Side-chain choices in a minibinder for a galactitol PTS protein

The surface this binder covers is made of a glycine-rich loop, the helix that follows it, and a neighboring patch of valine, leucine and threonine side chains. It belongs to the galactitol-specific IIB component of a phosphotransferase system (PTS) from Lactobacillales. Every structure and outcome here is a prediction, with no affinity measurement behind it.

The target sequence: MKTLMIVCGSGIATSTLAEGKIKSYLEDKGLASQVKMMKGNIAEQVNHVDDYDAFVSTTIVPENIRDHVISGVPLLTGVNQDKVFEQIVEKLDLK

The starting design, a 63-residue helical minibinder: SPLSGDIEAIIAKLKKAVKETKKYLPKVDLEDIATAVVRAFDESYDPDIPPEELVKRALKALQ

Backbone model:
């Protein structure tokens, strides 16, 4: 079982939108049973990035964790969203 | 589900705001526009914010 944390800033709606897109993708690929998805906000989770197998953010994160965080913004706008799905599958080492 | 319908409507609004903002800033990368629009939406605390207001806020942020 792999853990995926999805955070947004002060609004819950953007992490919920990203979660919905990721869940649909994983279900279509038959991978959803391998992943436990969790939601939070960046203020709660900024010091806990390494506690999860993958970490996705729909908001700007501090520079010191940026290399460890996948941007979720493409999932909300359709701009390059396939790259985000590829990053998630690779980071979680699914299959 | 009502949540599924709300999600798709919100995503459509974000896509519209990105497209409209691109018309004003044709030289700005689409990825940077998308980031500014999503940030404006998140910071609005209003899921019903009109797309025109998102465009206005994104333009302000990108100038």
């Amino acid at each position: 079982m792999k853990t995926l944390m999805i955070v947004c800033g002060s609004g819950i709606a953007t992490s919920t939108l990203a979660e919905g897109k990721i869940k649909s993708y994983l279900e279509d690929k038959g991978l959803a049973s391998q992943v436990k998805m969790m939601k939070g906000n960046i203020a709660e989770q900024v010091n806990h990035v390494d506690d999860y197998d993958a970490f996705v953010s729909t908001t700007i994160v501090p520079e010191n964790i940026r290399d460890h965080v996948i941007s979720g913004v493409p999932l909300l706008t359709g701009v390059n969203q396939d790259k985000v799905f590829e990053q998630i599958v690779e980071k979680l080492d699914l299959k | 589900s009502p949540l599924s319908g709300d999600i798709e409507a919100i995503i459509a609004k974000l896509k519209k705001a990105v497209k409209e903002t691109k018309k004003y800033l044709p030289k700005v990368d689409l990825e940077d526009i998308a980031t500014a629009v999503v940030r404006a939406f998140d910071e609005s605390y209003d899921p019903d914010i009109p797309p025109e207001e998102l465009v206005k806020r994104a333009l302000k942020a990108l100038q």

On the binder's first helix, Ile7, Ile10 and Ile11 lie against the target helix bearing Leu17 and Lys21, while Leu14, Lys15 and Val18 meet the patch around target Leu76 and Thr77. The binder's second helix runs from that patch to the loop around target Gly11. Each design below mutates the running best, initially this starting sequence, and is compared with it.

What happens with Tyr45→Lys, in the loop after the binder's second helix? The design is about as likely to bind, by the model. Tyrosine grazes target Ser10, whereas lysine rests against Gly11, and binder Asp42 loses its hydrogen bond to that glycine's backbone. Gain and loss may cancel, and Tyr45 stays.

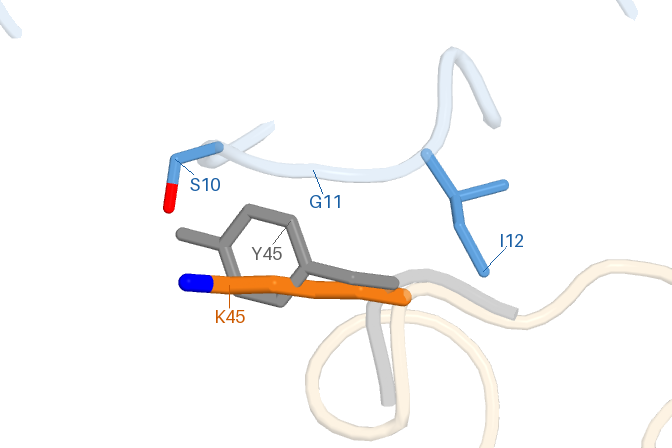
Tyr45→Lys beside target Ser10, Gly11 and Ile12, with the old side chain gray, the new one orange and target residues blue. These views use one predicted model apiece and draw its polar contacts as dashes; the text follows the consensus of the predictions, so the two can differ.

How does Asp42→Asn fare, near the end of the second helix? It gives a poorer predicted binder and is set aside. Aspartate hydrogen bonds to the backbone of target Gly11, while the asparagine design cannot be placed reliably. The two side chains are similar in size, so the loop may prefer a negative charge.

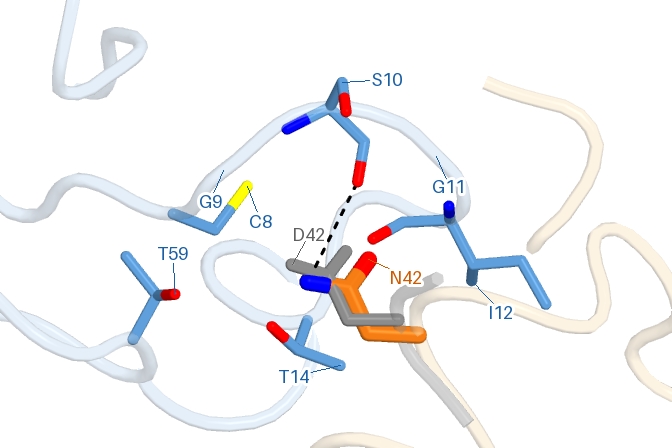
Asp42→Asn at the target loop from Gly9 to Ile12.

What about Tyr45→Gln? It is computed to be neutral and is not kept. Glutamine only brushes target Ser10 and Gly11, and binder Asp42 again loses its bond to Gly11. The aromatic ring seems to contribute little in this setting.

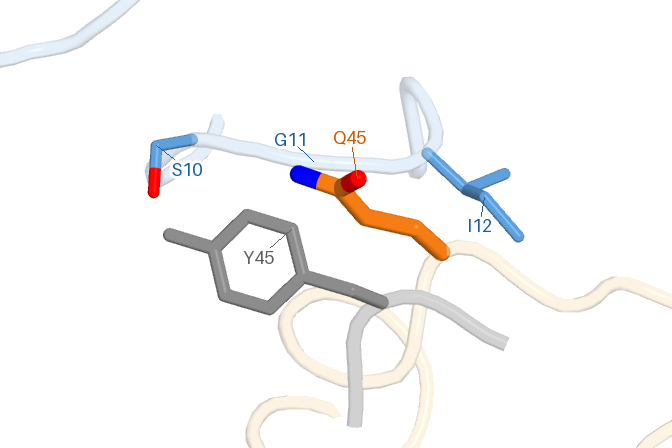
Tyr45→Gln near target Ser10, Gly11 and Ile12.

What does Asp42→Glu do? It is computed to be strongly favorable, and this design becomes the running best. Where aspartate reaches only target Gly11, glutamate lies along Gly9, Ser10 and Gly11, hydrogen bonding to the Gly9 backbone and to Thr14. Its own backbone bonds with that of target Ile12, and binder Pro47 settles against the same isoleucine. Backbone NH groups are good partners for a carboxylate, and the extra methylene probably lets this one sit properly among them.

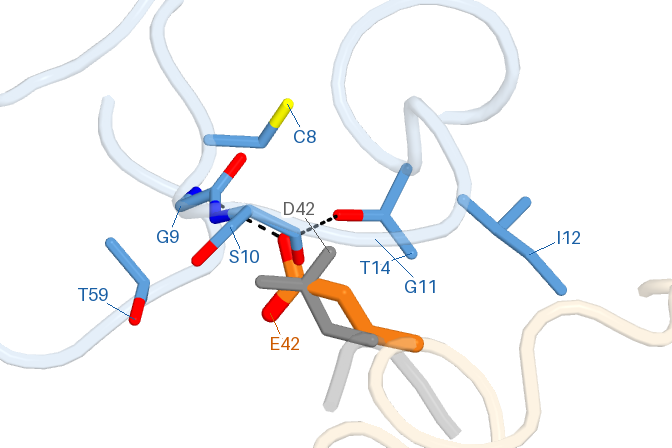
Asp42→Glu with target Gly9 to Ile12 and Thr14.

How do Val38→Tyr and Ser44→Leu fare together on the second helix? The design is far less likely to bind, by the model, and neither is kept. Val38 sits against target Val73 and Leu76, and Ser44 skims target Ile12. With both replaced, no dependable arrangement emerges. Tyrosine may be too bulky for the valine's space, but the pair cannot be separated.

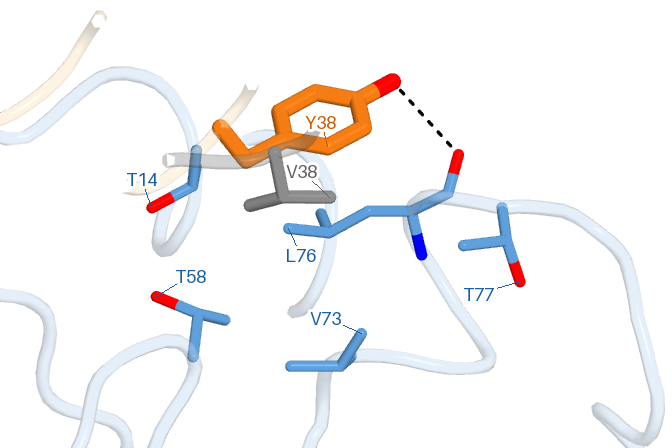
Val38→Tyr near target Val73, Leu76 and Thr77.

What follows from Leu14→Val on the first helix? It yields a much poorer predicted binder, so leucine stays. Leu14 leans on target Leu76, and the valine design's placement is uncertain. Being shorter and less suited to helices, valine could weaken either that contact or the binder's fold.

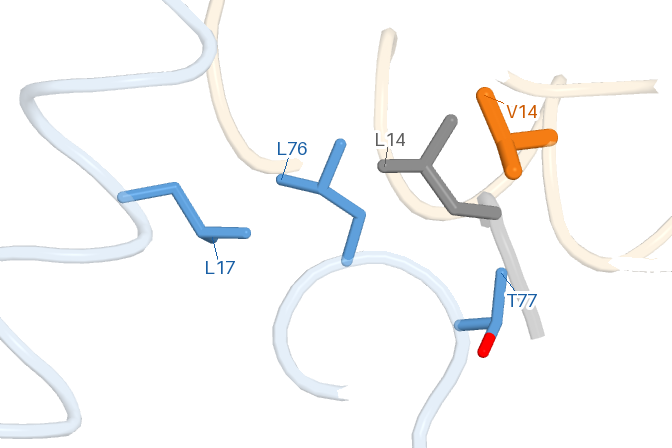
Leu14→Val with target Leu17, Leu76 and Thr77.

And Leu3→Val, in the binder's opening loop? Predicted binding is essentially unchanged. Leucine has no consistent partner here, while valine touches target Thr16. That contact apparently adds little, and Leu3 remains.

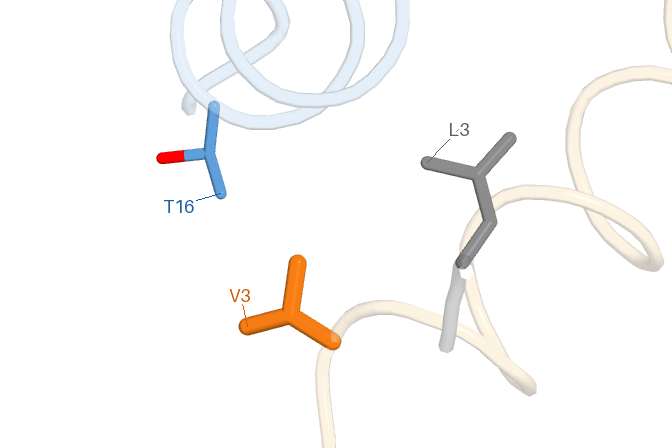
Leu3→Val beside target Thr16, with the old binder laid onto the new pose.

How does Val18→Gln turn out, further along the first helix? It is computed to be strongly unfavorable and is dropped. Valine rests on target Thr77, whereas the glutamine design finds no convincing fit. A compact nonpolar group probably suits the threonine's methyl better than a long side chain with an amide to satisfy.

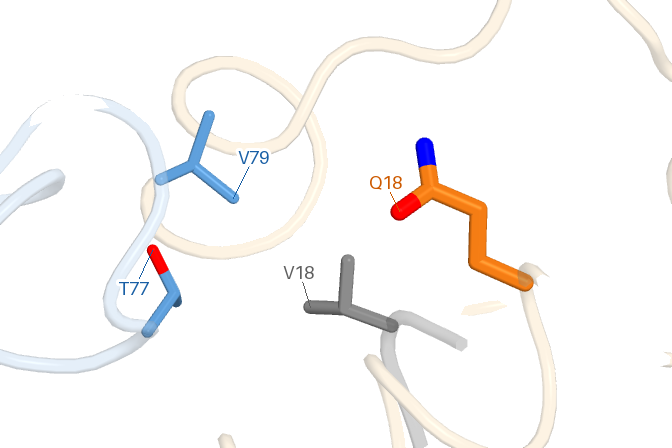
Val18→Gln near target Thr77 and Val79, with the variant laid onto the earlier design's pose.

What about Thr35→Val, in the middle of the second helix? The design is a better predicted binder and becomes the running best. Threonine hardly reaches target Val73, but valine presses against both Val73 and Ile60, and binder Glu31 gains contact with target Val79. Exchanging a hydroxyl for a methyl preserves the shape and plausibly suits these nonpolar neighbors.

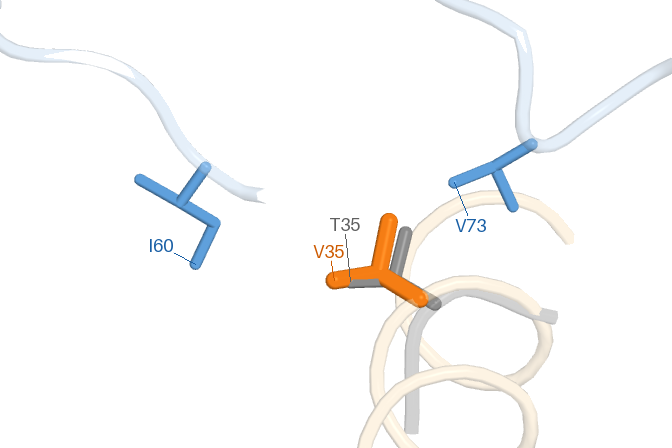
Thr35→Val with target Ile60 and Val73.

What does Ala34→Phe do next door? It makes the design far less likely to bind, by the model, and alanine stays. Ala34 lies against target Thr77, and no trustworthy complex is obtained with phenylalanine. There is probably too little room for a ring.

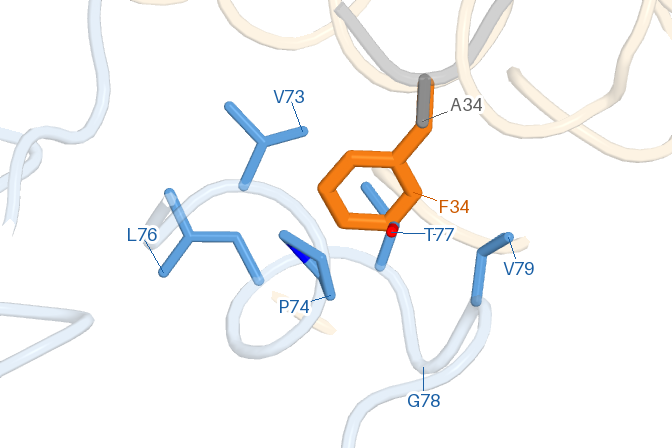
Ala34→Phe near target Val73, Thr77 and Val79, with the variant laid onto the earlier design's pose.

How does Ile7→Val fare, early in the first helix? It is computed to be neutral and is not carried forward. Both side chains touch target Leu17. Binder Ser1 gains hydrogen bonds to target Ser24, Glu27 and Asp28, a reminder that extra bonds at a chain end need not improve a prediction.

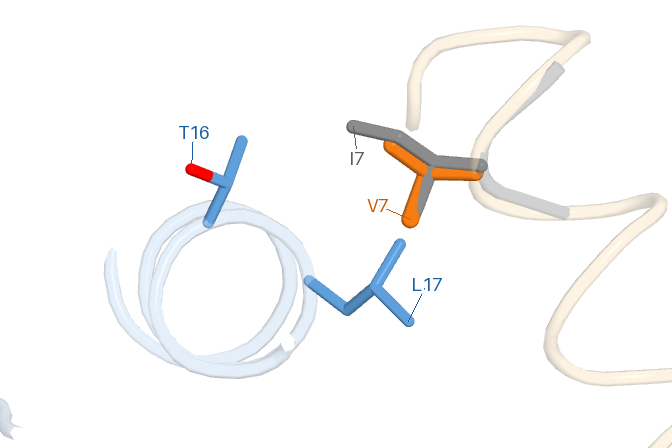
Ile7→Val beside target Thr16 and Leu17.

What happens when Ala34→Glu comes with Tyr45→Leu? The result is a much poorer predicted binder, and both are dropped. Glu34 adds a hydrogen bond to target Thr77, but binder Lys15 leaves that threonine, and binder Glu31 loses target Val79 and Asn80. Leu45 still touches target Gly11 but lacks the bond that tyrosine makes to its backbone in the running best. Crowding at position 34 would fit the phenylalanine result too, although neither mutation is isolated here.

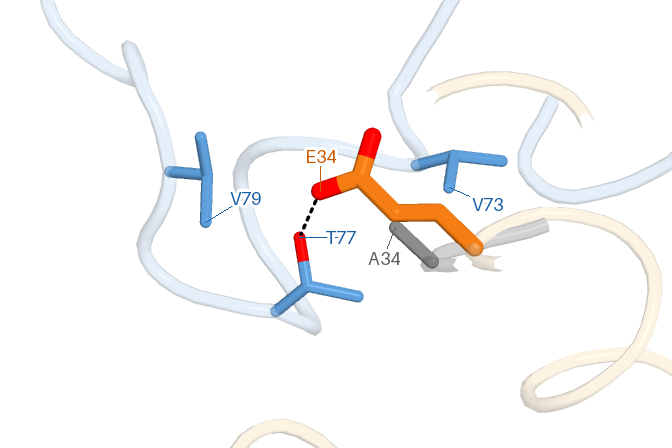
Ala34→Glu with target Val73, Thr77 and Val79.

What does Glu42→Asp do with Val35 in place? It is computed to be strongly unfavorable, so glutamate stays. Aspartate keeps a hydrogen bond to target Thr14 but trades those to Gly9 and Ile12 for one to Gly11. Binder Pro47 also parts from target Ile12, and binder Glu31 from target Val79. With the charge unchanged, reach is the likely difference.

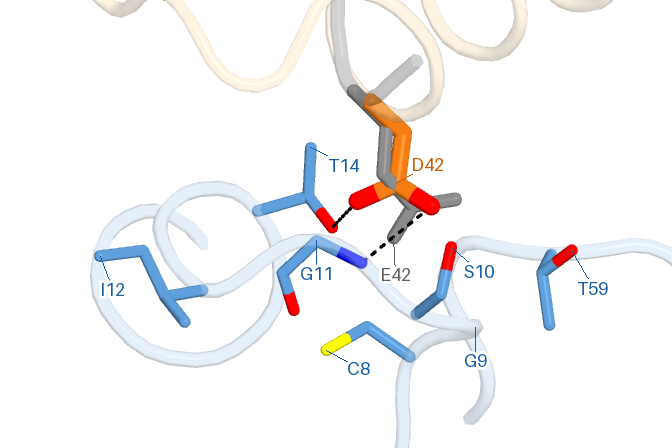
Glu42→Asp with target Gly9 to Ile12 and Thr14.

How about Ile11→Leu on the first helix, with Ala61→Ile on the third? The design is more likely to bind, by the model, and both enter the running best. Leucine meets target Lys21 and Leu76 just as isoleucine does, and neither residue at position 61 holds a target contact. Binder Ser1 gains bonds to target Ser24 and Glu27, while binder Glu31 slips off target Val79. These contacts do not clearly explain the gain, which could come from either mutation.

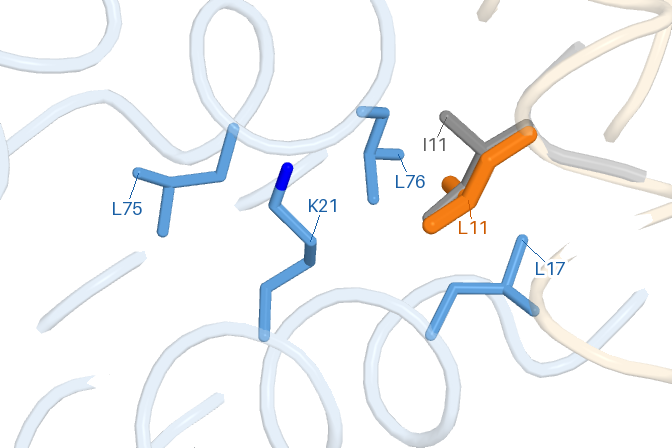
Ile11→Leu near target Leu17, Lys21 and Leu76.

What follows from Ser1→Ala at the binder's tip? It gives a poorer predicted binder, and serine is retained. Serine hydrogen bonds to target Glu27 and, through its backbone, to Ser24 and Asp28. Alanine instead makes backbone bonds with target Gly11 and Ala13, and binder Leu3 shifts from target Gly20 to Thr16 and Leu17. Losing the hydroxyl may release the tip into a less useful position.

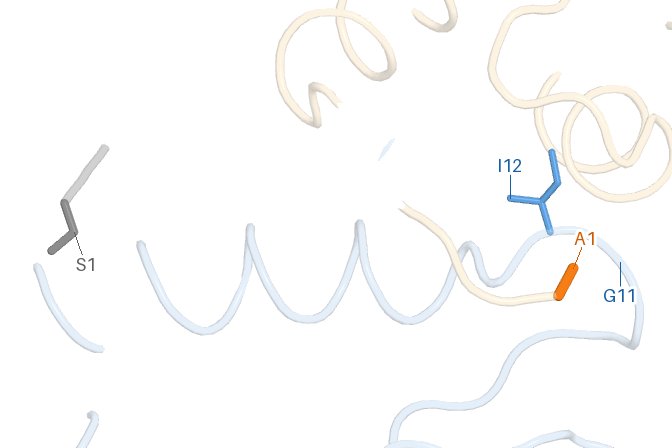
Ser1→Ala near target Gly11 and Ile12, with the old binder laid onto the new pose.

How does Glu42→Asp fare alongside Leu11 and Ile61? The design is far less likely to bind, by the model, and is set aside. Aspartate bonds to the backbone of target Gly11 and Ile12 but lacks glutamate's links to Gly9 and Thr14. Binder Ser1 also loses its bonds to target Ser24 and Glu27. The shorter acid again seems unable to span the site.

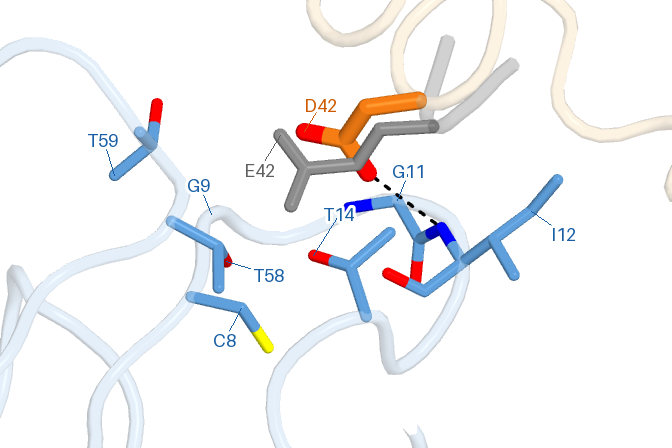
Glu42→Asp beside target Gly9, Gly11, Ile12 and Thr14.

What do Ile7→Asp and Ile10→Met do together on the first helix? The pair is computed to be favorable and joins the running best. Both positions touch target Leu17 before and after. Binder Pro2 now lies against target Gly20, Lys23 and Ser24, while binder Ser1 gives up its bonds to Ser24 and Glu27. Flexible methionine may mold to the leucine, and aspartate often suits the start of a helix, but neither can be credited alone.

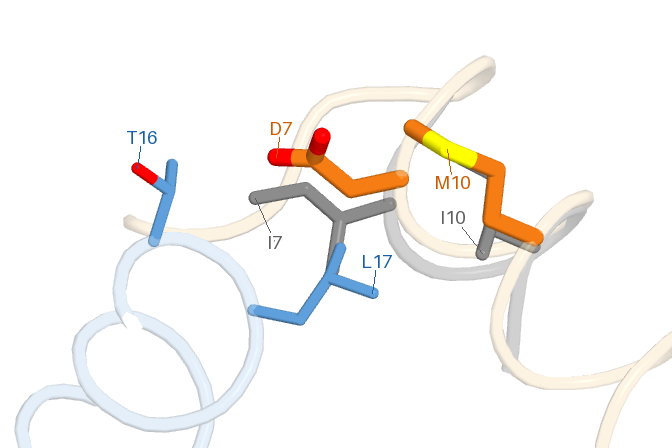
Ile7→Asp and Ile10→Met beside target Thr16 and Leu17.

What about Leu11→Ile with Tyr45→Gln? The design is a poorer predicted binder, and neither is kept. Isoleucine retains target Leu17 and Lys21 but loses Leu76, and binder Val35 loses target Val73. Glutamine only skims the target loop, where tyrosine now bonds to the Ser10 backbone. The earlier neutral result for glutamine points toward position 11, though tyrosine's contacts have changed since then.

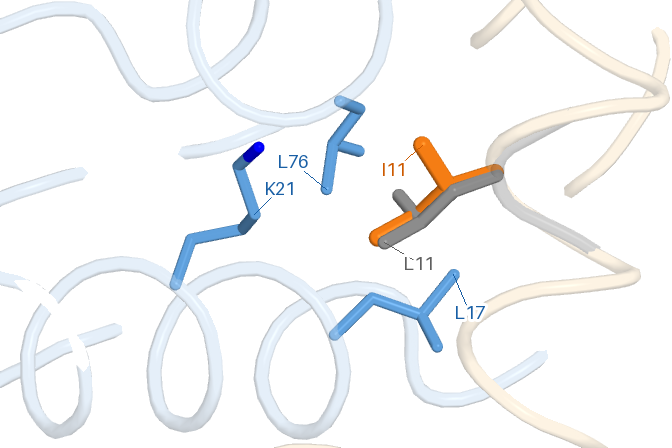
Leu11→Ile with target Leu17, Lys21 and Leu76.

The overall best design carries Ile7→Asp, Ile10→Met, Ile11→Leu, Thr35→Val, Asp42→Glu and Ala61→Ile. It is a far better predicted binder than the start, with a confidently modelled interface.

Its sequence: SPLSGDDEAMLAKLKKAVKETKKYLPKVDLEDIAVAVVRAFEESYDPDIPPEELVKRALKILQ

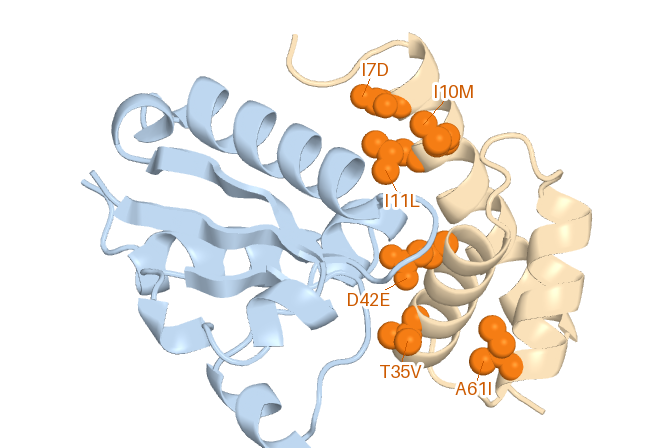
The whole final complex, with the target pale blue, the binder pale orange and side chains that differ from the start as orange spheres.

For this target, the predictions most clearly favor glutamate at binder position 42, long enough to bond with both the Gly9 backbone and Thr14 of the target. Binder Phe41, Tyr45 and Pro47 flank it, with position 45 accepting lysine or glutamine in the starting design.

Across the target patch from Val73 to Val79, they favor closely fitted nonpolar side chains on the binder: leucine at 14, alanine at 34, and valine at 18, 35 and probably 38. Along the target helix around Leu17, they favor binder Asp7, Met10 and Leu11, though that evidence comes from paired mutations. The changes they argue against are shortening or neutralizing the acid at 42, shrinking Leu14, placing polar groups at 18 or 35, removing the Ser1 hydroxyl where it bonds to the target, and adding bulk at 34 or, less certainly, 38.